The site in this case posed a problem of mixed chemistry. Exposed hydrocarbon side chains, which favor burial, lay among charged groups, which give up water only at a cost. The target was a voltage-gated potassium channel from Actinomycetes, possibly a single domain of it, and the binder was an antibody Fv. All structures and outcomes described here were computed, and none was measured.

Target sequence: MTDHILVIGYGDTGRSAVNSVLASQSDARLTVLDIDFLAAVEATANGVAAVVGDGRDRCALDEAAADIADRVIVAVPDDLNAFLITRAVRPLNPDTLIVVVIREPVNHAIFTSDGIVTVHKQQPPDDRQT

Starting binder: VH: EVQLVESGGGLVQPGGSLRLSCAASGFTFSDFYMHWVRQAPGKGLEWVAVINPNSGTTAYADSVKGRFTISADTSKNTAYLQMNSLRAEDTAVYYCARNEYKSSPYFDYWGQGTLVTVSS VL: DIQMTQSPSSLSASVGDRVTITCRASQDIYSRLAWYQQKPGKAPKLLIYSASSLQSGVPSRFSGSGSGTDFTLTISSLQPEDFATYYCQQYKSHPFTFGQGTKVEIK

Modelled complex:
């Protein structure tokens, strides 16, 4: 079975997540969800399925097939929006693993629900957190 | 009070070049993607190109890639379409249209268009 | 590319008639569909977005319905000013594509 992986947010972090998935699971089926339609055009040009929409919006998540995703990676740049996205995804897919890339390490504490794993994004050297 | 005014259309021979302008007023230019959509005489609508005027990021229809370049000057609230290597099938009315930045790409306002005729 | 097919290509109707125009997408576009009105010599005007949401300033006699692949624009009571060509447009994926248009003629 080919895993279906949903990446929400296709900025620098989302692109890195897509590249990491393809490097480790070359046969995975990837879908990107981003509110910026030009980000979706870029993803499509790179052979990745893309949906334009807000990751907090039920209709956008339905269109991105969040309900059948085997994993959801939340790569948006704002940790509060990332949290709101996890709350929107969970009712649609109770069992999926949600990986959240957080910007502020202290915000790990707001992601306490079962099946949510946080990963801290490494920042540029002058903003680096250990 | 929203206005989009296209200019620069005209008659040009095949292989020629033309530059279209779309002057925008009555709204915050940086809140919108700017598009060109064309309509051949008696035919339907065809999307041509888009620019994000903040980042300069662009996309093009396959029929115009490598020949057309969309650009924007935010200090003048103006989008441009540079058209090179023009062909007869590029003959159309060219509309500029906007859609709200980071929103769904339906066009809530269109200019009145400028006619480009490519003929020997 | 997502192909958009409109039906009919043209129709004639009387003032006061109920007019229905259909649009079919070659694949699921969910509700990412807009309808435009274009009068002769004029630019298109947005009527409907998100399949069924009425644009501000558009008369309430216009309505849209459908999702997935089949969509409908309805004019509940045709008026003389509704003589125009109507286009659907999908915005599910690049490139954005339009239907071929439906010309509405008023007797």
């Amino acid at each position: 079975m080919t895993d279906h992986i949903l990446v929400i947010g296709y900025g620098d972090t989302g692109r890195s997540a897509v590249n990491s998935v393809l490097a480790s699971q070359s046969d995975a089926r990837l879908t990107v969800l981003d509110i910026d339609f030009l980000a979706a055009v870029e993803a499509t040009a790179n052979g990745v399925a893309a949906v334009v929409g807000d990751g907090r919006d039920r209709c956008a998540l339905d269109e991105a097939a969040a309900d059948i995703a085997d994993r959801v990676i939340v790569a948006v740049p704002d940790d509060l929006n990332a949290f709101l996205i996890t709350r929107a995804v969970r009712p649609l897919n109770p069992d999926t693993l949600i990986v959240v890339v957080i910007r502020e390490p202290v915000n790990h504490a707001i992601f306490t629900s079962d099946g949510i794993v946080t990963v801290h994004k490494q920042q540029p050297p002058d903003d680096r957190q250990t | 009070e929203v206005q989009l005014v296209e200019s620069g259309g005209g008659l040009v021979q095949p292989g020629g070049s033309l530059r279209l302008s779309c002057a925008a007023s009555g709204f915050t230019f940086s809140d919108f993607y700017m598009h060109w959509v064309r309509q051949a005489p008696g035919k339907g609508l065809e999307w041509v190109a888009v620019i994000n005027p903040n980042s300069g990021t662009t996309a093009y229809a396959d029929s115009v890639k490598g020949r057309f370049t969309i650009s924007a000057d935010t200090s003048k609230n103006t989008a441009y379409l540079q058209m090179n290597s023009l062909r007869a099938e590029d003959t159309a009315v060219y509309y500029c249209a906007r859609n709200e930045y980071k929103s769904s790409p339906y066009f809530d306002y269109w200019g009145q268009g400028t006619l480009v005729t490519v003929s020997s | 590319d997502i192909q958009m097919t409109q039906s009919p290509s043209s129709l004639s109707a009387s003032v006061g008639d109920r007019v229905t125009i259909t649009c079919r997408a070659s694949q699921d576009i969910y509700s990412r569909l807009a309808w435009y009105q274009q009068k002769p010599g004029k630019a298109p005007k947005l009527l409907i977005y998100s399949a069924s949401s009425l644009q501000s300033g558009v008369p309430s006699r216009f309505s849209g319905s459908g999702s997935g692949t089949d969509f409908t624009l309805t004019i509940s009571s045709l008026q003389p000013e509704d003589f125009a060509t109507y286009y659907c447009q999908q915005y599910k994926s690049h490139p954005f594509t339009f239907g071929q248009g439906t010309k509405v003629e008023i007797k």

Residues are numbered sequentially along each chain, and those of the binder are marked VH or VL. In the starting model, the target's loop residues Ile35 and Asp36 and helical residues Phe37 and Leu38 lay mainly against VH, while its Glu63 faced VL. The starting design served as the first running best.

## Round 1: VL position 30

The mutation was VL tyrosine 30 to tryptophan. In CDR-L1, the tyrosine had rested against target Glu63 and hydrogen-bonded to its backbone. The predicted result for binding was a loss relative to the running best.

The variant could not be placed on the target with confidence, so its contacts were unknown. Tryptophan is larger and lacks the hydroxyl, and either difference may have mattered.

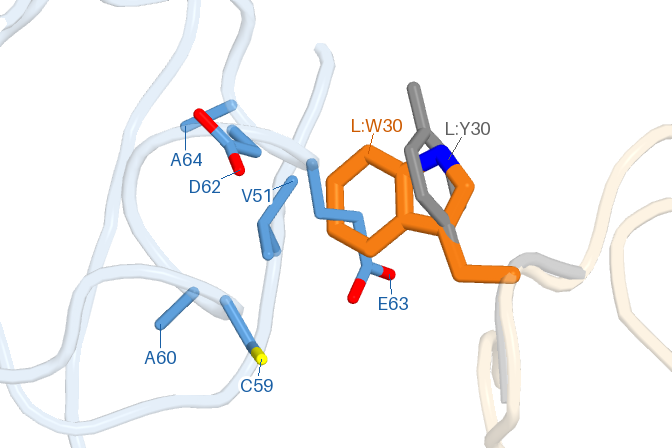
VL tyrosine 30 to tryptophan, overlaid on the earlier pose near target Asp62 and Glu63, with the old side chain gray, the new one orange and target residues blue. Throughout, dashed lines are the polar contacts of just the one model drawn; the discussion ignores those that don't recur across predictions.

## Round 2: VL position 32

VL arginine 32, also in CDR-L1, was changed to valine. The arginine had lain against target Glu63, formed a salt bridge with it and hydrogen-bonded to the backbone of target Val52. According to the prediction, the mutation made the binder far worse at holding the target.

No reliable pose emerged. A short hydrocarbon side chain cannot donate a hydrogen bond, and it probably left the carboxylate without a partner at this position.

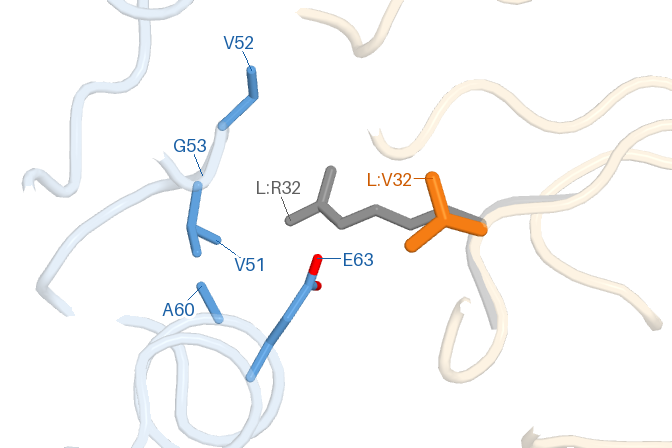
VL arginine 32 to valine, overlaid on the earlier pose near target Val52 and Glu63.

## Round 3: VH positions 33 and 102, VL position 32

This round combined VH tyrosine 33 to valine, VH lysine 102 to asparagine and VL arginine 32 to asparagine. The CDR-H1 tyrosine had hydrogen-bonded to target Asp36 and covered Phe37 and Leu38. The CDR-H3 lysine had leaned on target Ile35, and the arginine had paired with Glu63. With these mutations in place, the binder was expected to bind far more weakly.

The pose was again uncertain. Each replacement shortened a contacting side chain, and the loss could not be assigned to any one of them.

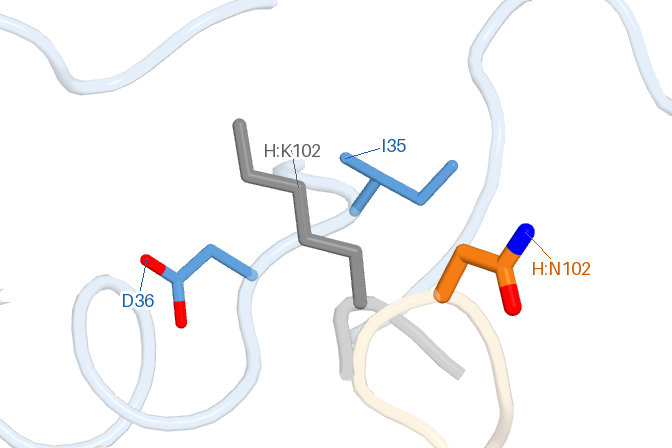
VH lysine 102 to asparagine, overlaid on the earlier pose near target Ile35 and Asp36.

## Round 4: VL position 32

VL arginine 32, the partner of target Glu63 and the Val52 backbone, was changed to histidine. Set against the running best, the variant was predicted to bind more tightly.

Histidine lay against Glu63 and hydrogen-bonded to it, while the salt bridge and the Val52 bond disappeared. A full positive charge therefore seemed dispensable. The ring may have offered a polar partner with less flexibility than arginine and more reach than valine or asparagine. The mutation was carried forward.

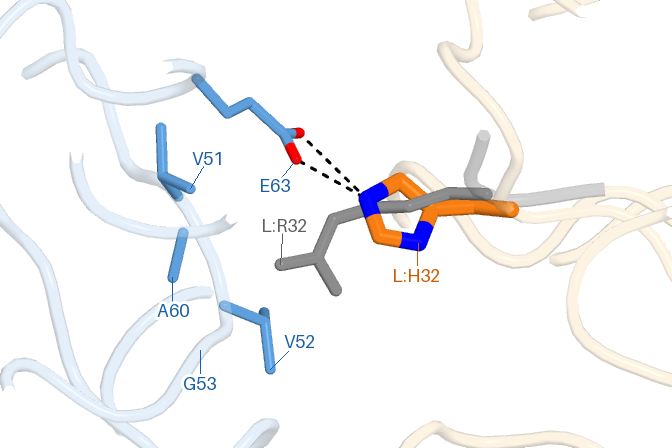
VL arginine 32 to histidine, with target Val52, Ala60 and Glu63.

## Round 5: VH position 102, VL positions 30 and 93

The mutations were VH lysine 102 to proline, VL tyrosine 30 to arginine and VL serine 93 to valine. The lysine had contacted target Ile35 and the tyrosine Glu63, whereas the CDR-L3 serine had no steady partner. Computed binding showed a loss relative to the running best.

VL Arg30 formed a salt bridge with Glu63, but VL His32 lost its hydrogen bond to that residue and VL Lys92 no longer rested on it. The proline only grazed Ile35, and the valine found no lasting contact. The new ion pair may simply have displaced existing interactions, although no single mutation could be blamed.

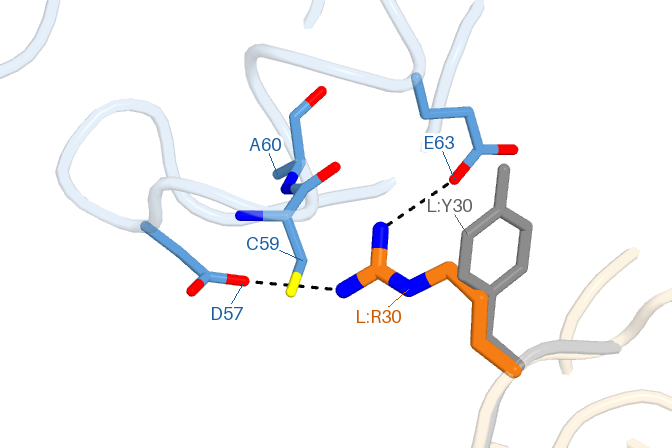
VL tyrosine 30 to arginine, with the old binder overlaid on the new pose near target Asp57 and Glu63.

## Round 6: VH position 57

VH threonine 57, which had rested on target Leu38 from CDR-H2, was changed to arginine. By the prediction, this left the binder worse at holding the target.

The arginine lay along Leu38 and Ala39 and formed salt bridges with Asp36 and Glu42, and neighboring binder residues gained packing. It also came close to target Arg15. Repulsion between the like charges, or the cost of stripping water from them, may have outweighed the gains.

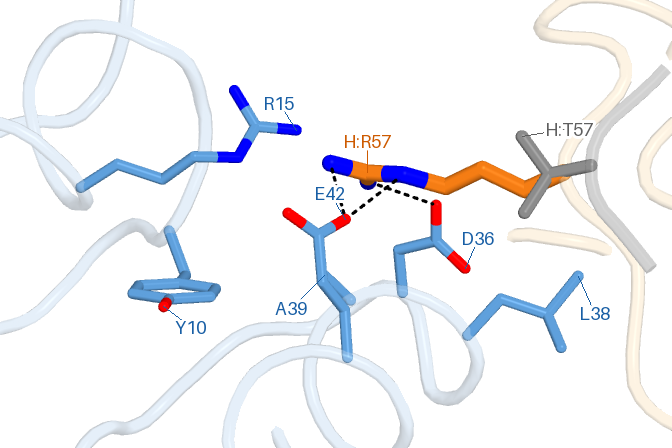
VH threonine 57 to arginine, with target Arg15, Asp36, Leu38 and Glu42.

## Round 7: VH positions 57 and 102

VH threonine 57 to arginine was now paired with VH lysine 102 to proline. The old residues had touched target Leu38 and Ile35, respectively. With both mutations in place, the modelled binder held the target better than the running best.

The arginine still reached Leu38, Ala39 and Glu42 and remained near Arg15, but it hydrogen-bonded to the backbone of target Tyr10 instead of pairing with Asp36. VH Asn52 now bonded to Asp36, and the proline sat against Ile35. Several VL contacts with Glu63 faded, including the His32 hydrogen bond.

Comparison with round 6 showed that the proline helped when arginine was present, perhaps by stiffening CDR-H3 or removing a positive charge. Since it had also appeared in the unfavorable combination of round 5, its value may have depended on context. Both mutations were kept.

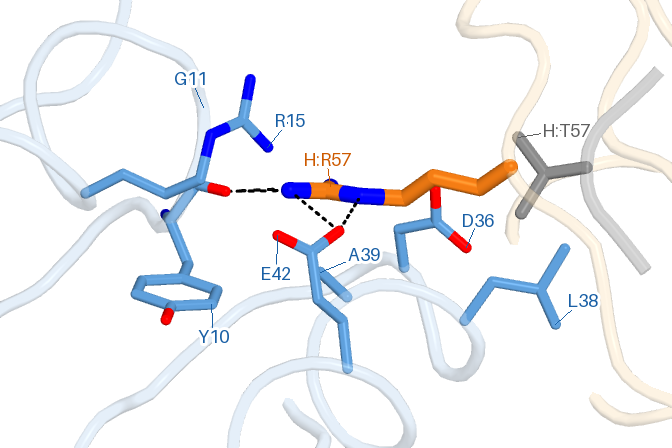
VH threonine 57 to arginine, with target Tyr10, Arg15, Asp36 and Glu42.

## Round 8: VH position 52

VH asparagine 52, the CDR-H2 residue bonded to target Asp36, was changed to serine. Compared with the running best, the variant was predicted to bind far more weakly.

Serine only brushed Asp36 and Leu38, apparently too short to preserve the bond. VH Arg57 paired with Asp36 again, as in round 6, and some VL contacts with Glu63 returned, without compensating. This suggested that Asp36 was better served by a well-placed amide than by that salt bridge.

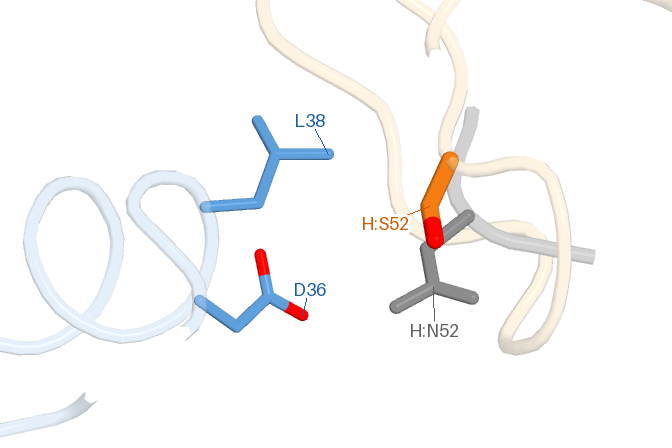
VH asparagine 52 to serine, with target Asp36 and Leu38.

## Round 9: VH position 33

The mutation was VH tyrosine 33 to leucine. The tyrosine had hydrogen-bonded to target Asp36 while lying across Asp36, Phe37 and Leu38. The computed effect on binding was a large loss against the running best.

Leucine retained only the contact with Phe37. Hydrophobicity alone seemed insufficient where tyrosine had supplied both a broad ring for the nonpolar surface and a hydroxyl for the acid.

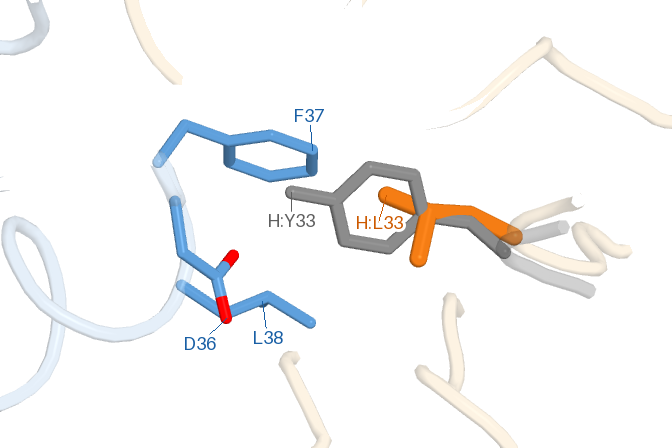
VH tyrosine 33 to leucine, with target Asp36, Phe37 and Leu38.

## Round 10: VH position 58

VH threonine 58, a CDR-H2 residue in marginal contact with target Leu38, was changed to isoleucine. According to the prediction, the binder was about as good at holding the target as before.

Isoleucine was equally peripheral, so its extra hydrocarbon probably buried little. It was not retained.

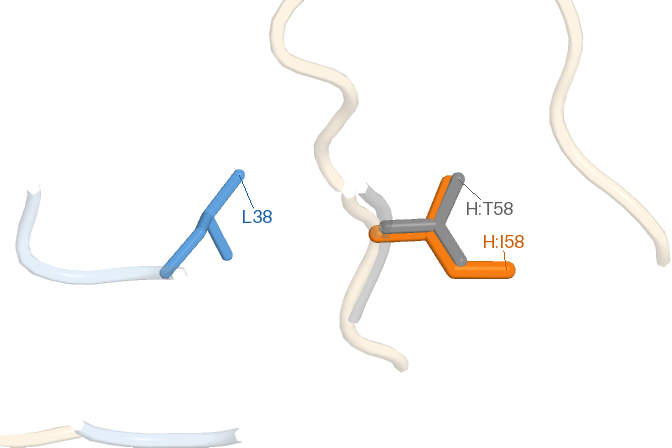
VH threonine 58 to isoleucine, with target Leu38.

## Round 11: VH positions 55 and 105, VL position 30

This round combined VH serine 55 to asparagine, VH proline 105 to methionine and VL tyrosine 30 to arginine. The CDR-H2 serine had only skirted target Asp36, the CDR-H3 proline had pressed against Phe37, and the tyrosine no longer had a steady contact. With these changes, expected binding was about the same.

The asparagine hydrogen-bonded to Asp36, and the arginine just reached Glu63. Methionine and VL His94 contacted Phe37, but VH Tyr33 and Val50 lost their packing on it. This rearrangement may have offset the new bond, and the running best stood.

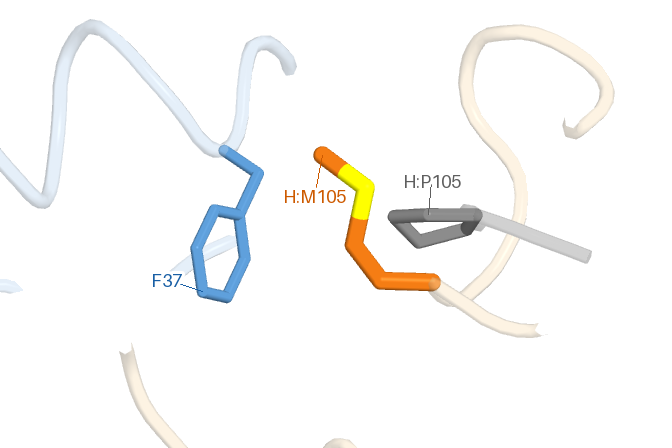
VH proline 105 to methionine, with target Phe37.

## Round 12: VH positions 55 and 107, VL position 30

VH serine 55 to asparagine and VL tyrosine 30 to arginine were joined this time by VH phenylalanine 107 to leucine. The serine had lightly touched target Asp36, and neither the tyrosine nor the CDR-H3 phenylalanine had a steady target contact. Against the running best, this variant was predicted to bind more tightly.

The asparagine again bonded to Asp36, now with the packing around Phe37 intact. The arginine remained at the fringe of Glu63, and the leucine had no lasting partner. The added bond was a plausible explanation, but no mutation was isolated, and the leucine could have acted indirectly. All three were carried forward.

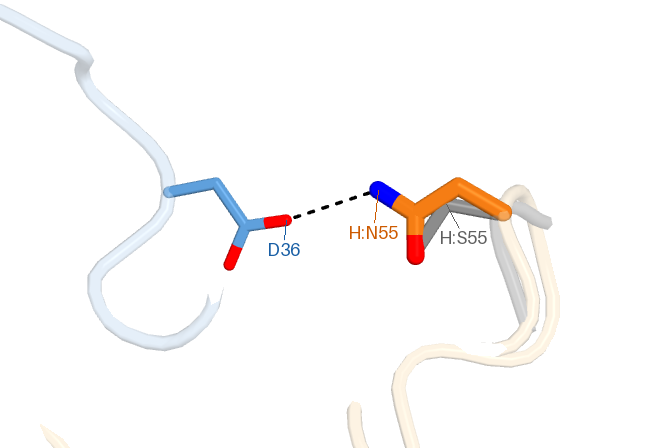
VH serine 55 to asparagine, with target Asp36.

## Round 13: VH positions 52, 55 and 59

The mutations, all in CDR-H2, were VH asparagine 52 to aspartate, asparagine 55 to tyrosine and alanine 59 to proline. Both asparagines had bonded to target Asp36, and the alanine had grazed Leu38. Modelled binding fell far below that of the running best.

No dependable pose was obtained. Aspartate would have set a negative charge against Asp36, but the bulk of tyrosine or the backbone constraint of proline could also have contributed.

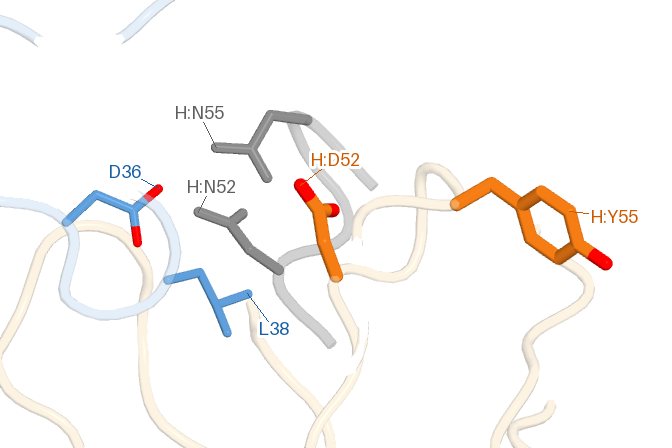
VH asparagine 52 to aspartate and asparagine 55 to tyrosine, with target Asp36 and Leu38.

## Round 14: VH positions 50, 103 and 105

VH valine 50 to alanine was combined with VH serine 103 to phenylalanine and VH proline 105 to serine. The CDR-H2 valine had contacted target Phe37 and Leu38. In CDR-H3, the proline had pressed on Phe37 and the serine had only brushed it. The prediction was that these mutations made the binder far worse at holding the target.

VH Ala50 hardly reached Leu38, Ser105 hardly reached Phe37, and Phe103 made no steady contact. Together the changes probably opened the nonpolar enclosure around Phe37.

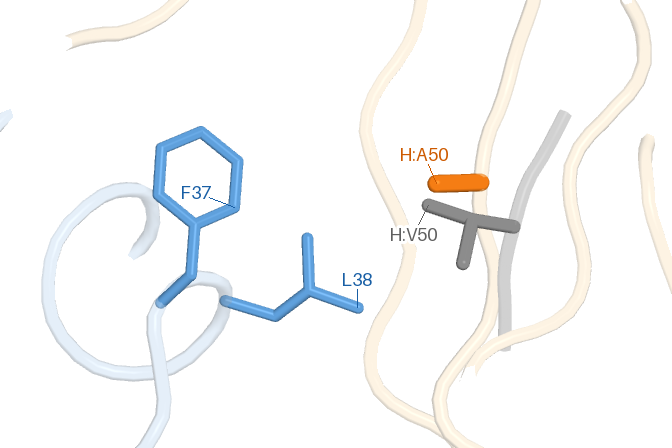
VH valine 50 to alanine, with target Phe37 and Leu38.

## Round 15: VH positions 33, 57 and 105

The mutations were VH tyrosine 33 to phenylalanine, VH arginine 57 to isoleucine and VH proline 105 to glycine. The tyrosine had covered target Asp36 through Leu38, bonding to Asp36 and the Phe37 backbone. The arginine had engaged Tyr10, Leu38, Ala39 and Glu42, and the proline Phe37. With these replacements, the binder was expected to bind far more weakly.

Its pose could not be determined with confidence. A hydroxyl, a charge and a rigid packing ring were removed together, so their separate importance remained unresolved.

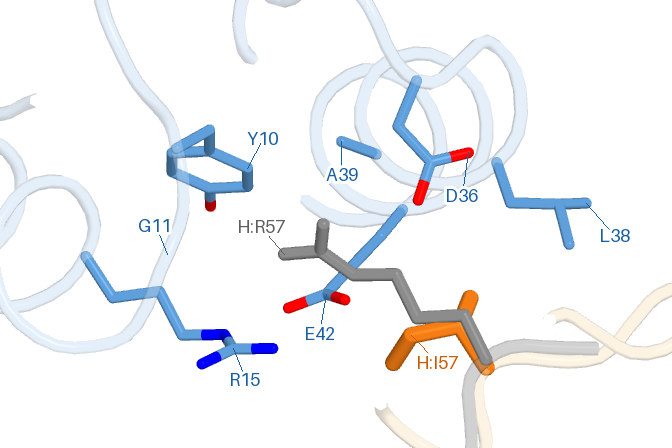
VH arginine 57 to isoleucine, overlaid on the earlier pose near target Tyr10, Arg15, Leu38 and Glu42.

## What the predictions favored

The best design overall came from round 12. It carried VH Asn55, Arg57, Pro102 and Leu107, with VL Arg30 and His32. It was predicted to bind far better than the start, although its modelled interface was only moderately certain.

Final binder: VH: EVQLVESGGGLVQPGGSLRLSCAASGFTFSDFYMHWVRQAPGKGLEWVAVINPNNGRTAYADSVKGRFTISADTSKNTAYLQMNSLRAEDTAVYYCARNEYPSSPYLDYWGQGTLVTVSS VL: DIQMTQSPSSLSASVGDRVTITCRASQDIRSHLAWYQQKPGKAPKLLIYSASSLQSGVPSRFSGSGSGTDFTLTISSLQPEDFATYYCQQYKSHPFTFGQGTKVEIK

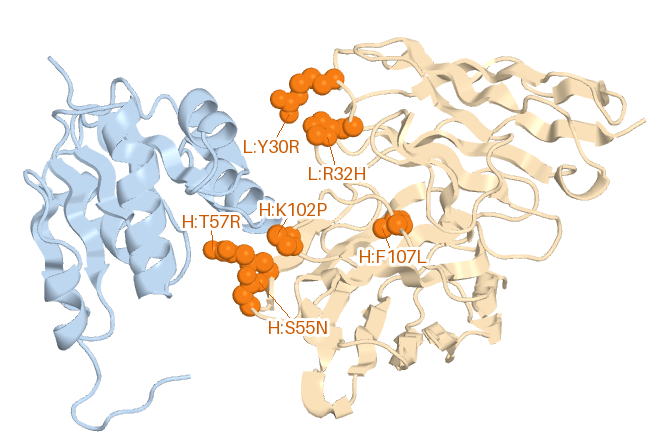
The final complex, with the target pale blue, the binder pale orange and side chains that differ from the start as orange spheres.

The predictions favored neutral hydrogen-bond donors around target Asp36, supplied by VH Tyr33, Asn52 and Asn55, with VH Tyr101 packed alongside. Single mutations gave the clearest support for tyrosine at 33 and asparagine at 52. Target Phe37 was best matched by a close nonpolar enclosure of VH Tyr33, Val50 and Pro105 and VL Phe96, with the first two also covering Leu38.

At the edges, a long cation at VH 57 reached target Glu42 and the Tyr10 backbone, but it lay near Arg15 and was favored only together with VH Pro102 against Ile35. Histidine was preferred at VL 32, although Glu63 had no firm contact in the final model.

The predictions argued against shortening the donors to Asp36, placing aliphatic residues at VH 33 or VL 32, and enlarging VL 30 to tryptophan. On the weaker evidence of combined mutations, they also disfavored an acid beside Asp36 and smaller side chains around Phe37. A new salt bridge was not in itself enough to improve predicted binding.